A nanobody against a secreted Streptomyces protein

The starting design is a nanobody that lies against an acidic face of its target, a secreted protein from Streptomyces, mainly through CDR1 and CDR3. All structures and effects here come from computer prediction, and none has been tested experimentally.

Target sequence: MRLRRALLTLASALTLALSVSTSAYAEATGNFSYFADDNGVAVQHKLDDPPLNECVDVADDETVYVYKVQNTTDAYADVYENLTCGGTKTTLAPLSDEQPETLHIRSVRFRPTSTS

Starting nanobody: QVQLQESGGGLVQPGGSLRLSCAASGRTTRPYGMGWFRQAPGKGREFVASISGSGGSTDYTDSVKGRFTISRDNAKNTMYLQMNNLKPEDTATYYCARGGTTTPSRRESYYLHWGQGTQVTVSS

Computed backbone of the complex, before any changes:
Amino acid sequence: MRLRRALLTLASALTLALSVSTSAYAEATGNFSYFADDNGVAVQHKLDDPPLNECVDVADDETVYVYKVQNTTDAYADVYENLTCGGTKTTLAPLSDEQPETLHIRSVRFRPTSTS
Amino acid sequence: QVQLQESGGGLVQPGGSLRLSCAASGRTTRPYGMGWFRQAPGKGREFVASISGSGGSTDYTDSVKGRFTISRDNAKNTMYLQMNNLKPEDTATYYCARGGTTTPSRRESYYLHWGQGTQVTVSS
């Protein structure tokens, strides 16, 4: 008899947790920053709370690149030489320092830290 | 460089219609998700509508659903917002935006490129 009340209470709590869960899971938390040249002037850009597991093209096209990238998200940032997450990959740990100016990238994919 | 240019804003009476256009320039590797945002004076910028790179998936904020239609023509690199039955609360600067993935988002942080904005004023 008392187990029925406990089960109903758990069902209500699970419903609230699922509602909160759906708003947070598709994205990393924090920012990913980089510099791009805009008409010969270095301009800083930031991705706030970027999507997880989707390739983001941060360079405008294959003739340009971005640099001085910094991953201050809670996810791994796999940065790539080419657009569409192609070419040489460099993995930036969560909350890592700004990378050397010599690291040139065109795309990034954010990967969660849990499952390894 | 990617540049986005809005057009089609203006002054319209309540119940009227406007069609906004957003022309994207520059080279593109693939059709990226795009969106419309708006900002009324003294308020934060809010999501209006988004469209996937292919145009096959759309999303709208509740206050415009049924009145606004987002579309795109990838051959022209242009996105549109058809706004019908306009209300005074739709008065805002409307911005187009383009992301770096084919899936769009309601979040401003998804979008890497922004237009300069076009004014929409709904007043009698």

Residues are numbered sequentially along each chain, not by an antibody scheme. In CDR1, R27 forms a salt bridge with target E62, R30 pairs with target D57 and hydrogen-bonds to the backbone of C55, and Y32 hydrogen-bonds to D57. In CDR3, G100 bonds backbone to backbone with target D57, T101 meets E54 and V56, R107 pairs with E27 and D49, S109 bonds to the backbone of D48, and L112 rests on L47. Framework residues Q1 and V2 reach target D38 and D60. Each trial mutates the best design so far, called the parent, and is compared with it.

Trial 1. Q: What does S54T/G100D do to the starting design? A: Predicted affinity is far lower. Binder S54, in CDR2, has no lasting contact, while G100 bonds to the backbone of target D57. The variant cannot be placed reliably, but an aspartate so near D57 may be repelled. The parent stays.

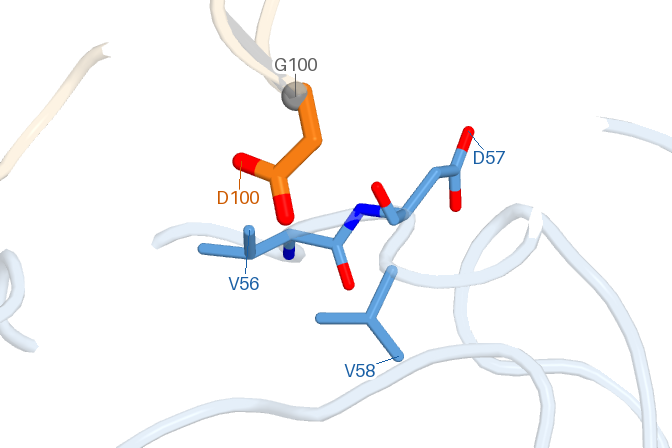
G100D laid onto the parent's pose near target V56, D57 and V58, with the old side chain gray, the new one orange and target residues blue. The close-ups each come from a single predicted structure, whose polar contacts are dashed; the text follows the consensus of the predictions, so the two can differ.

Trial 2. Q: How does CDR1 respond to R27Q/Y32R? A: The pair is computed to be strongly unfavorable. Glutamine lacks the charge that pairs R27 with target E62, and arginine removes the Y32 ring that lies against target D57. With no dependable pose, the two effects cannot be separated.

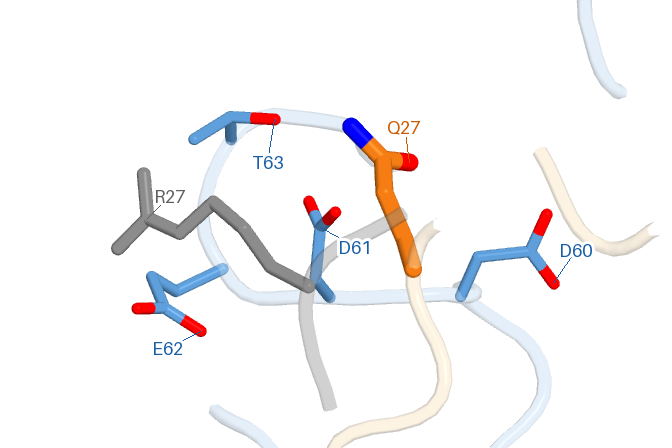
R27Q beside target D60, D61, E62 and T63.

Trial 3. Q: And T29I/R107K? A: Predicted affinity is much lower. In the parent, T29 only grazes target D57, L83 and T84, while R107 forms salt bridges with E27 and D49. Lysine keeps the positive charge, so a conserved charge is no guarantee. The variant's placement is too uncertain to show which mutation matters.

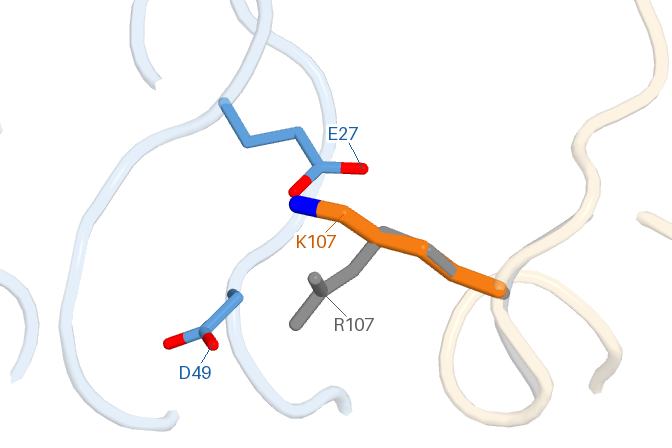
R107K laid onto the parent's pose, with target E27 and D49.

Trial 4. Q: What follows from T29S/T101W? A: It is computed to be unfavorable. Serine trims a marginal CDR1 contact, and tryptophan replaces the small threonine that bonds to target E54 and touches V56. The indole may be too bulky, although no trustworthy pose confirms this.

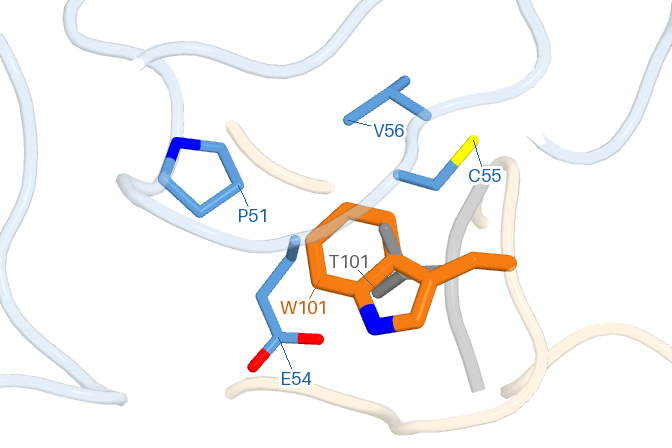
T101W among target P51, E54, C55 and V56.

Trial 5. Q: How does T101M/T103K fare in CDR3? A: Predicted affinity is about unchanged. M101 gives up the hydrogen bond to target E54 but lies against P51 as well as V56. Lysine turns a faint contact at binder position 103 into a salt bridge with E54. Meanwhile binder R27 loses target E62 and R30 loses its bond to C55, so gains and losses may cancel. The parent stays.

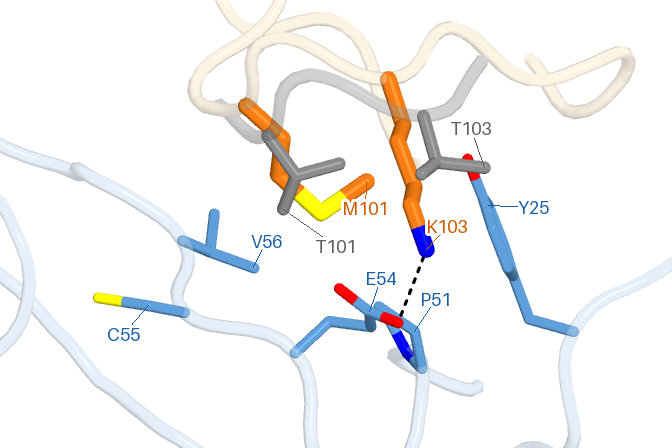
T101M and T103K with target Y25, P51, E54, C55 and V56.

Trial 6. Q: What about R107Y/S109T? A: Predicted affinity is lower. Tyrosine cannot make the salt bridges of R107 with target E27 and D49, and threonine adds a methyl group where S109 meets D48. Both add bulk near the backbone, which may crowd this stretch, but the variant has no reliable pose.

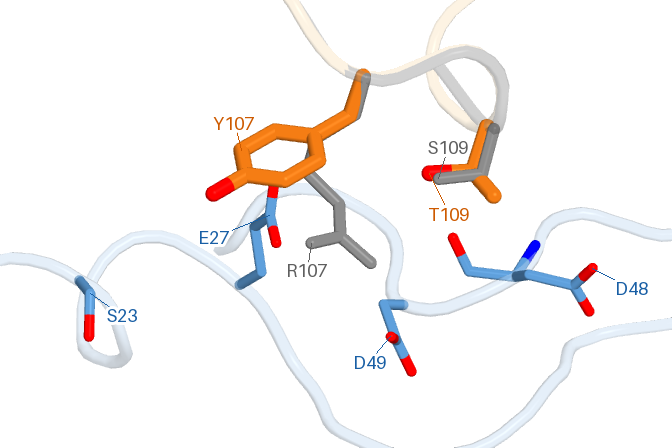
R107Y and S109T laid onto the parent's pose near target S23, E27, D48 and D49.

Trial 7. Q: What happens when T29I is combined with T101W? A: The combination is computed to be very unfavorable, and its binding position is uncertain. Larger, nonpolar side chains replace the threonines near target T84 and V56. The result is worse than with T29S/T101W, which suggests that binder position 29 tolerates isoleucine less well than serine.

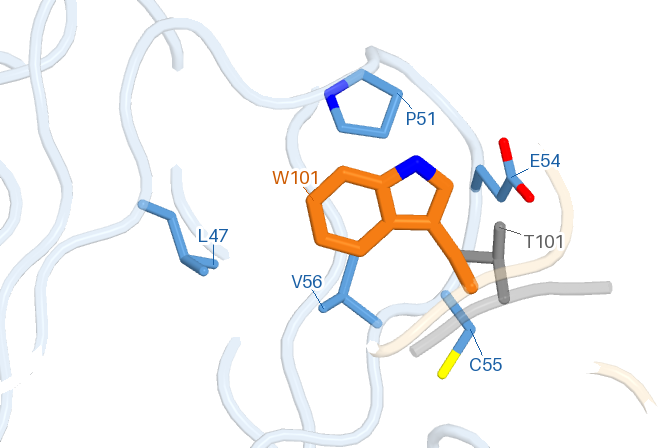
T101W with target L47, P51, E54, C55 and V56.

Trial 8. Q: Does R27S/Y32R suit the target? A: Predicted affinity is lower, with no settled pose. Serine is too short to copy the contacts of R27 with target D61 and E62. The Y32 ring is also gone from target D57, as in trial 2, making Y32R the shared suspect.

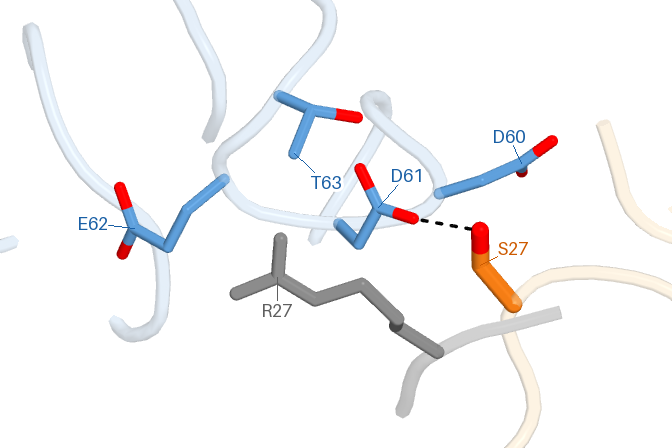
R27S beside target D60, D61, E62 and T63.

Trial 9. Q: What comes of G100L/H113R? A: The pair is computed to be roughly neutral. L100 keeps the backbone bond to target D57 and adds contact with V56, so glycine is not required. R113 forms a salt bridge with target D60, which histidine only brushes. Binder R107 and Y110 take over from S109 in bonding to the backbone of target D48, and Y110 meets P51. With no net gain, the starting design remains the parent.

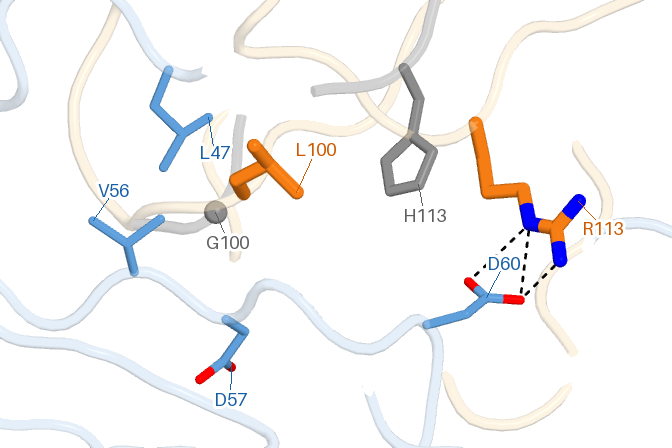
G100L and H113R with target L47, V56, D57 and D60.

Trial 10. Q: What is the effect of Y110N/H113K? A: Predicted affinity is higher. Y110 has no persistent contact, and the smaller asparagine lightly touches target D48 and P51. K113, more reliably charged than histidine, forms a salt bridge with target D60, while binder T101 loses its bond to E54. The bridge may help, but R113 makes one too without an overall gain, so neither mutation takes sole credit. Both are carried forward.

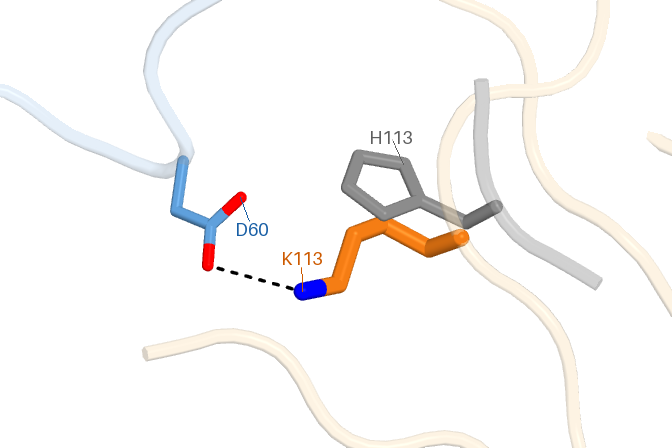
H113K next to target D60.

Trial 11. Q: How does the new parent take Y32K/G99L? A: The change is computed to be unfavorable. K32 replaces the tyrosine's hydrogen bond to target D57 with a salt bridge, but binder R30 loses both its own bridge to D57 and its bond to C55. The two positive side chains may compete for one carboxylate. Binder position 99 makes no regular contact before or after.

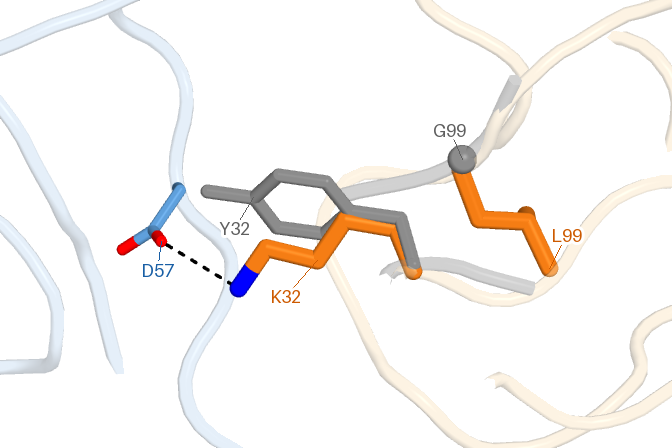
Y32K and G99L with target D57.

Trial 12. Q: Where does Y32M/S109D lead? A: Predicted affinity is far lower, and the variant cannot be positioned with confidence. Methionine lacks the hydroxyl that Y32 offers target D57. Aspartate replaces a serine lying loosely along target K46, L47 and D48, and repulsion from D48 could outweigh any attraction to K46.

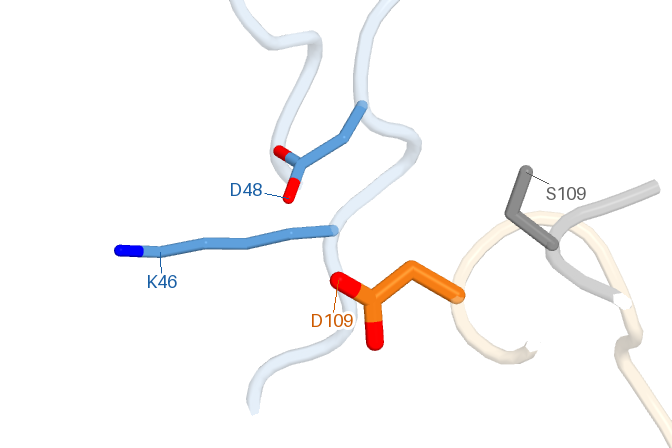
S109D near target K46 and D48.

Trial 13. Q: And Y32V/P104L? A: This pair is computed to be highly unfavorable, with no dependable pose. Valine has neither the reach nor the hydroxyl to bond with target D57. Binder P104 has no stable contact in the parent, though its rigid ring may help shape CDR3.

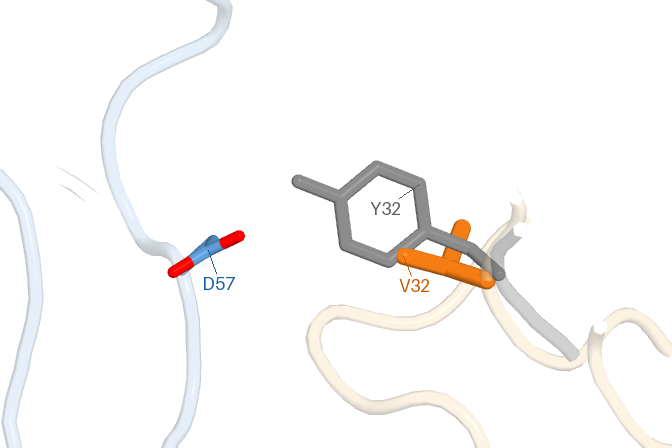
Y32V beside target D57.

Trial 14. Q: What does T101F/R107S bring? A: It is computed to be favorable. F101 extends the contact with target V56 to P51, a nonpolar patch that plausibly suits a phenyl ring. S107 gives up the salt bridges to target E27 and D49, evidently dispensable here, and hydrogen-bonds to D48. The pose shifts: binder T102 engages target E54 through backbone and side chain, while T103 loses its bond to E54, T29 leaves L83 and R30 leaves T84. The gain belongs to the pair, and both mutations enter the parent.

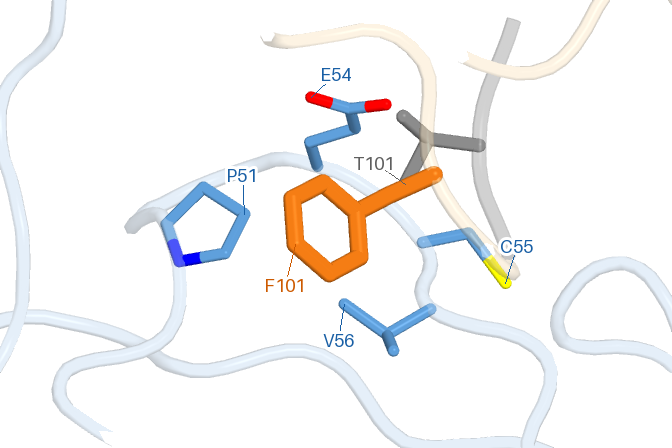
T101F against target P51, E54, C55 and V56.

Trial 15. Q: What results from R27D/G100S? A: Predicted affinity hardly moves. Binder D27 loses the salt bridge to target E62, and S100 trades the backbone bond to D57 for faint contacts with L47, V56 and D57. As the pose shifts, binder N110 settles against target D48, Y32 loses its bond to D57 and L112 leaves V58. The contacts do not explain why these losses cost so little. The parent stays.

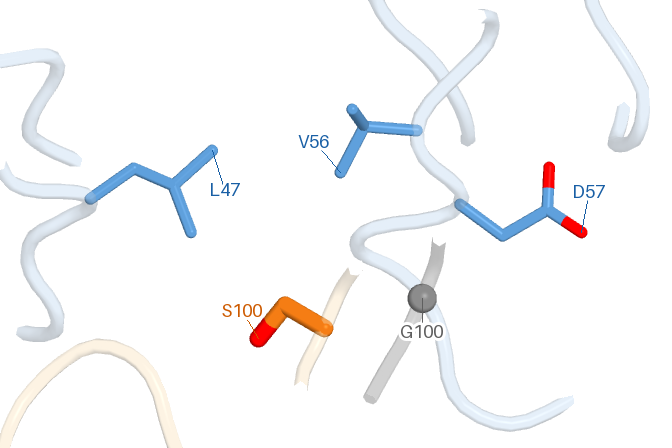
G100S near target L47, V56 and D57.

Trial 16. Q: What does S54N/G99L do? A: Predicted affinity is higher. Neither binder position holds a steady contact before or after, and the only addition is binder N110 resting on target L47. An effect on loop shape is possible, but the contacts do not settle the cause. Both mutations are kept.

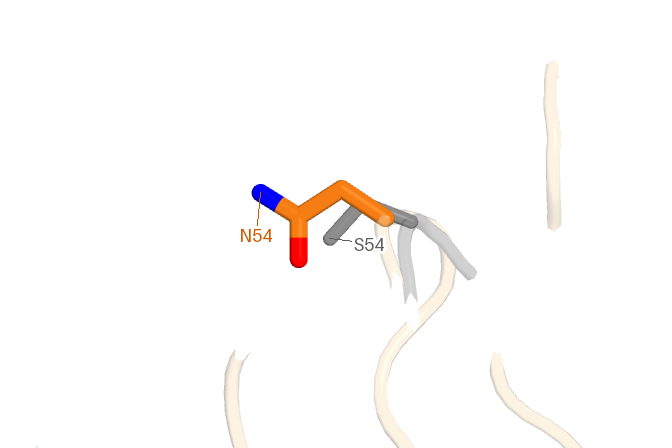
S54N, with no target residue close enough to be drawn.

Trial 17. Q: How does Y32W/L112R compare with that parent? A: It is computed to be unfavorable. W32 touches target D57 without the tyrosine's hydrogen bond. R112 exchanges leucine's nonpolar contacts with target V58 and A59 for a salt bridge to D60 and hydrogen bonds to Y34 and the V58 backbone. Binder R30, T102 and S109 also lose interactions with target C55, E54 and K46, respectively, which may outweigh the new bonds.

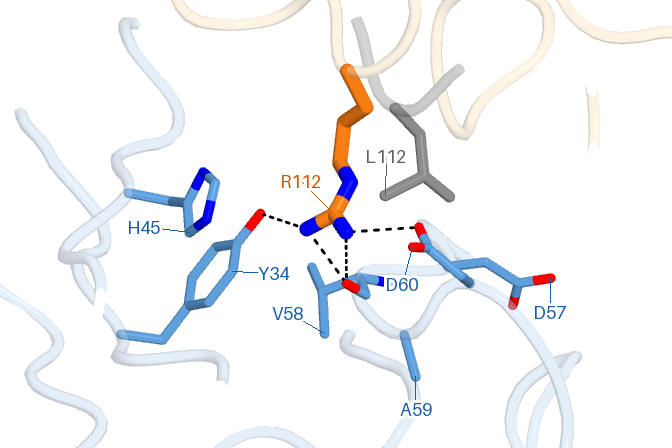
L112R among target Y34, H45, D57, V58, A59 and D60.

The best design comes from trial 16 and carries S54N/G99L/T101F/R107S/Y110N/H113K. Its interface is confidently modelled, and its predicted affinity is far higher than the starting design's.

Final nanobody: QVQLQESGGGLVQPGGSLRLSCAASGRTTRPYGMGWFRQAPGKGREFVASISGNGGSTDYTDSVKGRFTISRDNAKNTMYLQMNNLKPEDTATYYCARLGFTTPSRSESNYLKWGQGTQVTVSS

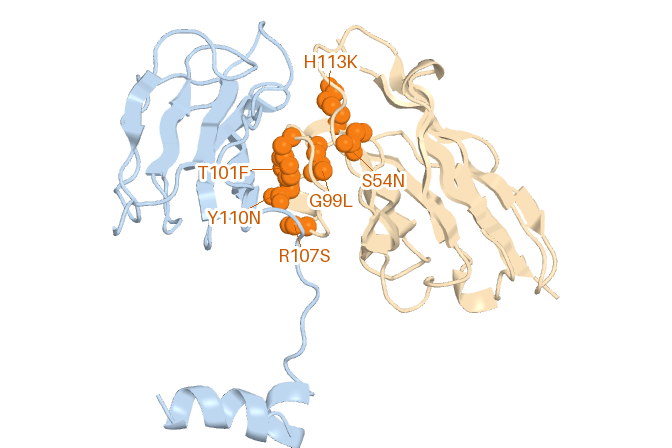
The final complex, with the target pale blue, the binder pale orange and the side chains that differ from the start as orange spheres.

What does this target want? The predictions favor small polar side chains, binder S107, S109 and N110, along the target's K46 to D48 strand. They favor phenylalanine at binder position 101 over target P51 and V56, and leucine at 112 against V58 and A59. The target loop from E54 to D57 takes hydrogen bonds from binder T102, R30, Y32 and the G100 backbone, while binder S57, T103 and P104 gather around target Y25. Lysine at 113 belongs to a favorable pair, although its bridge to target D60 is not among the final design's main contacts.

The predictions also favor keeping Y32, since every variant that replaces it fares worse, though always with a second mutation present. With the same caveat, they argue against aspartate at binder positions 100 and 109, tryptophan at 101 and isoleucine at 29. Acidic as this surface is, a new salt bridge alone is no assurance of higher predicted affinity, especially when neighboring contacts are lost.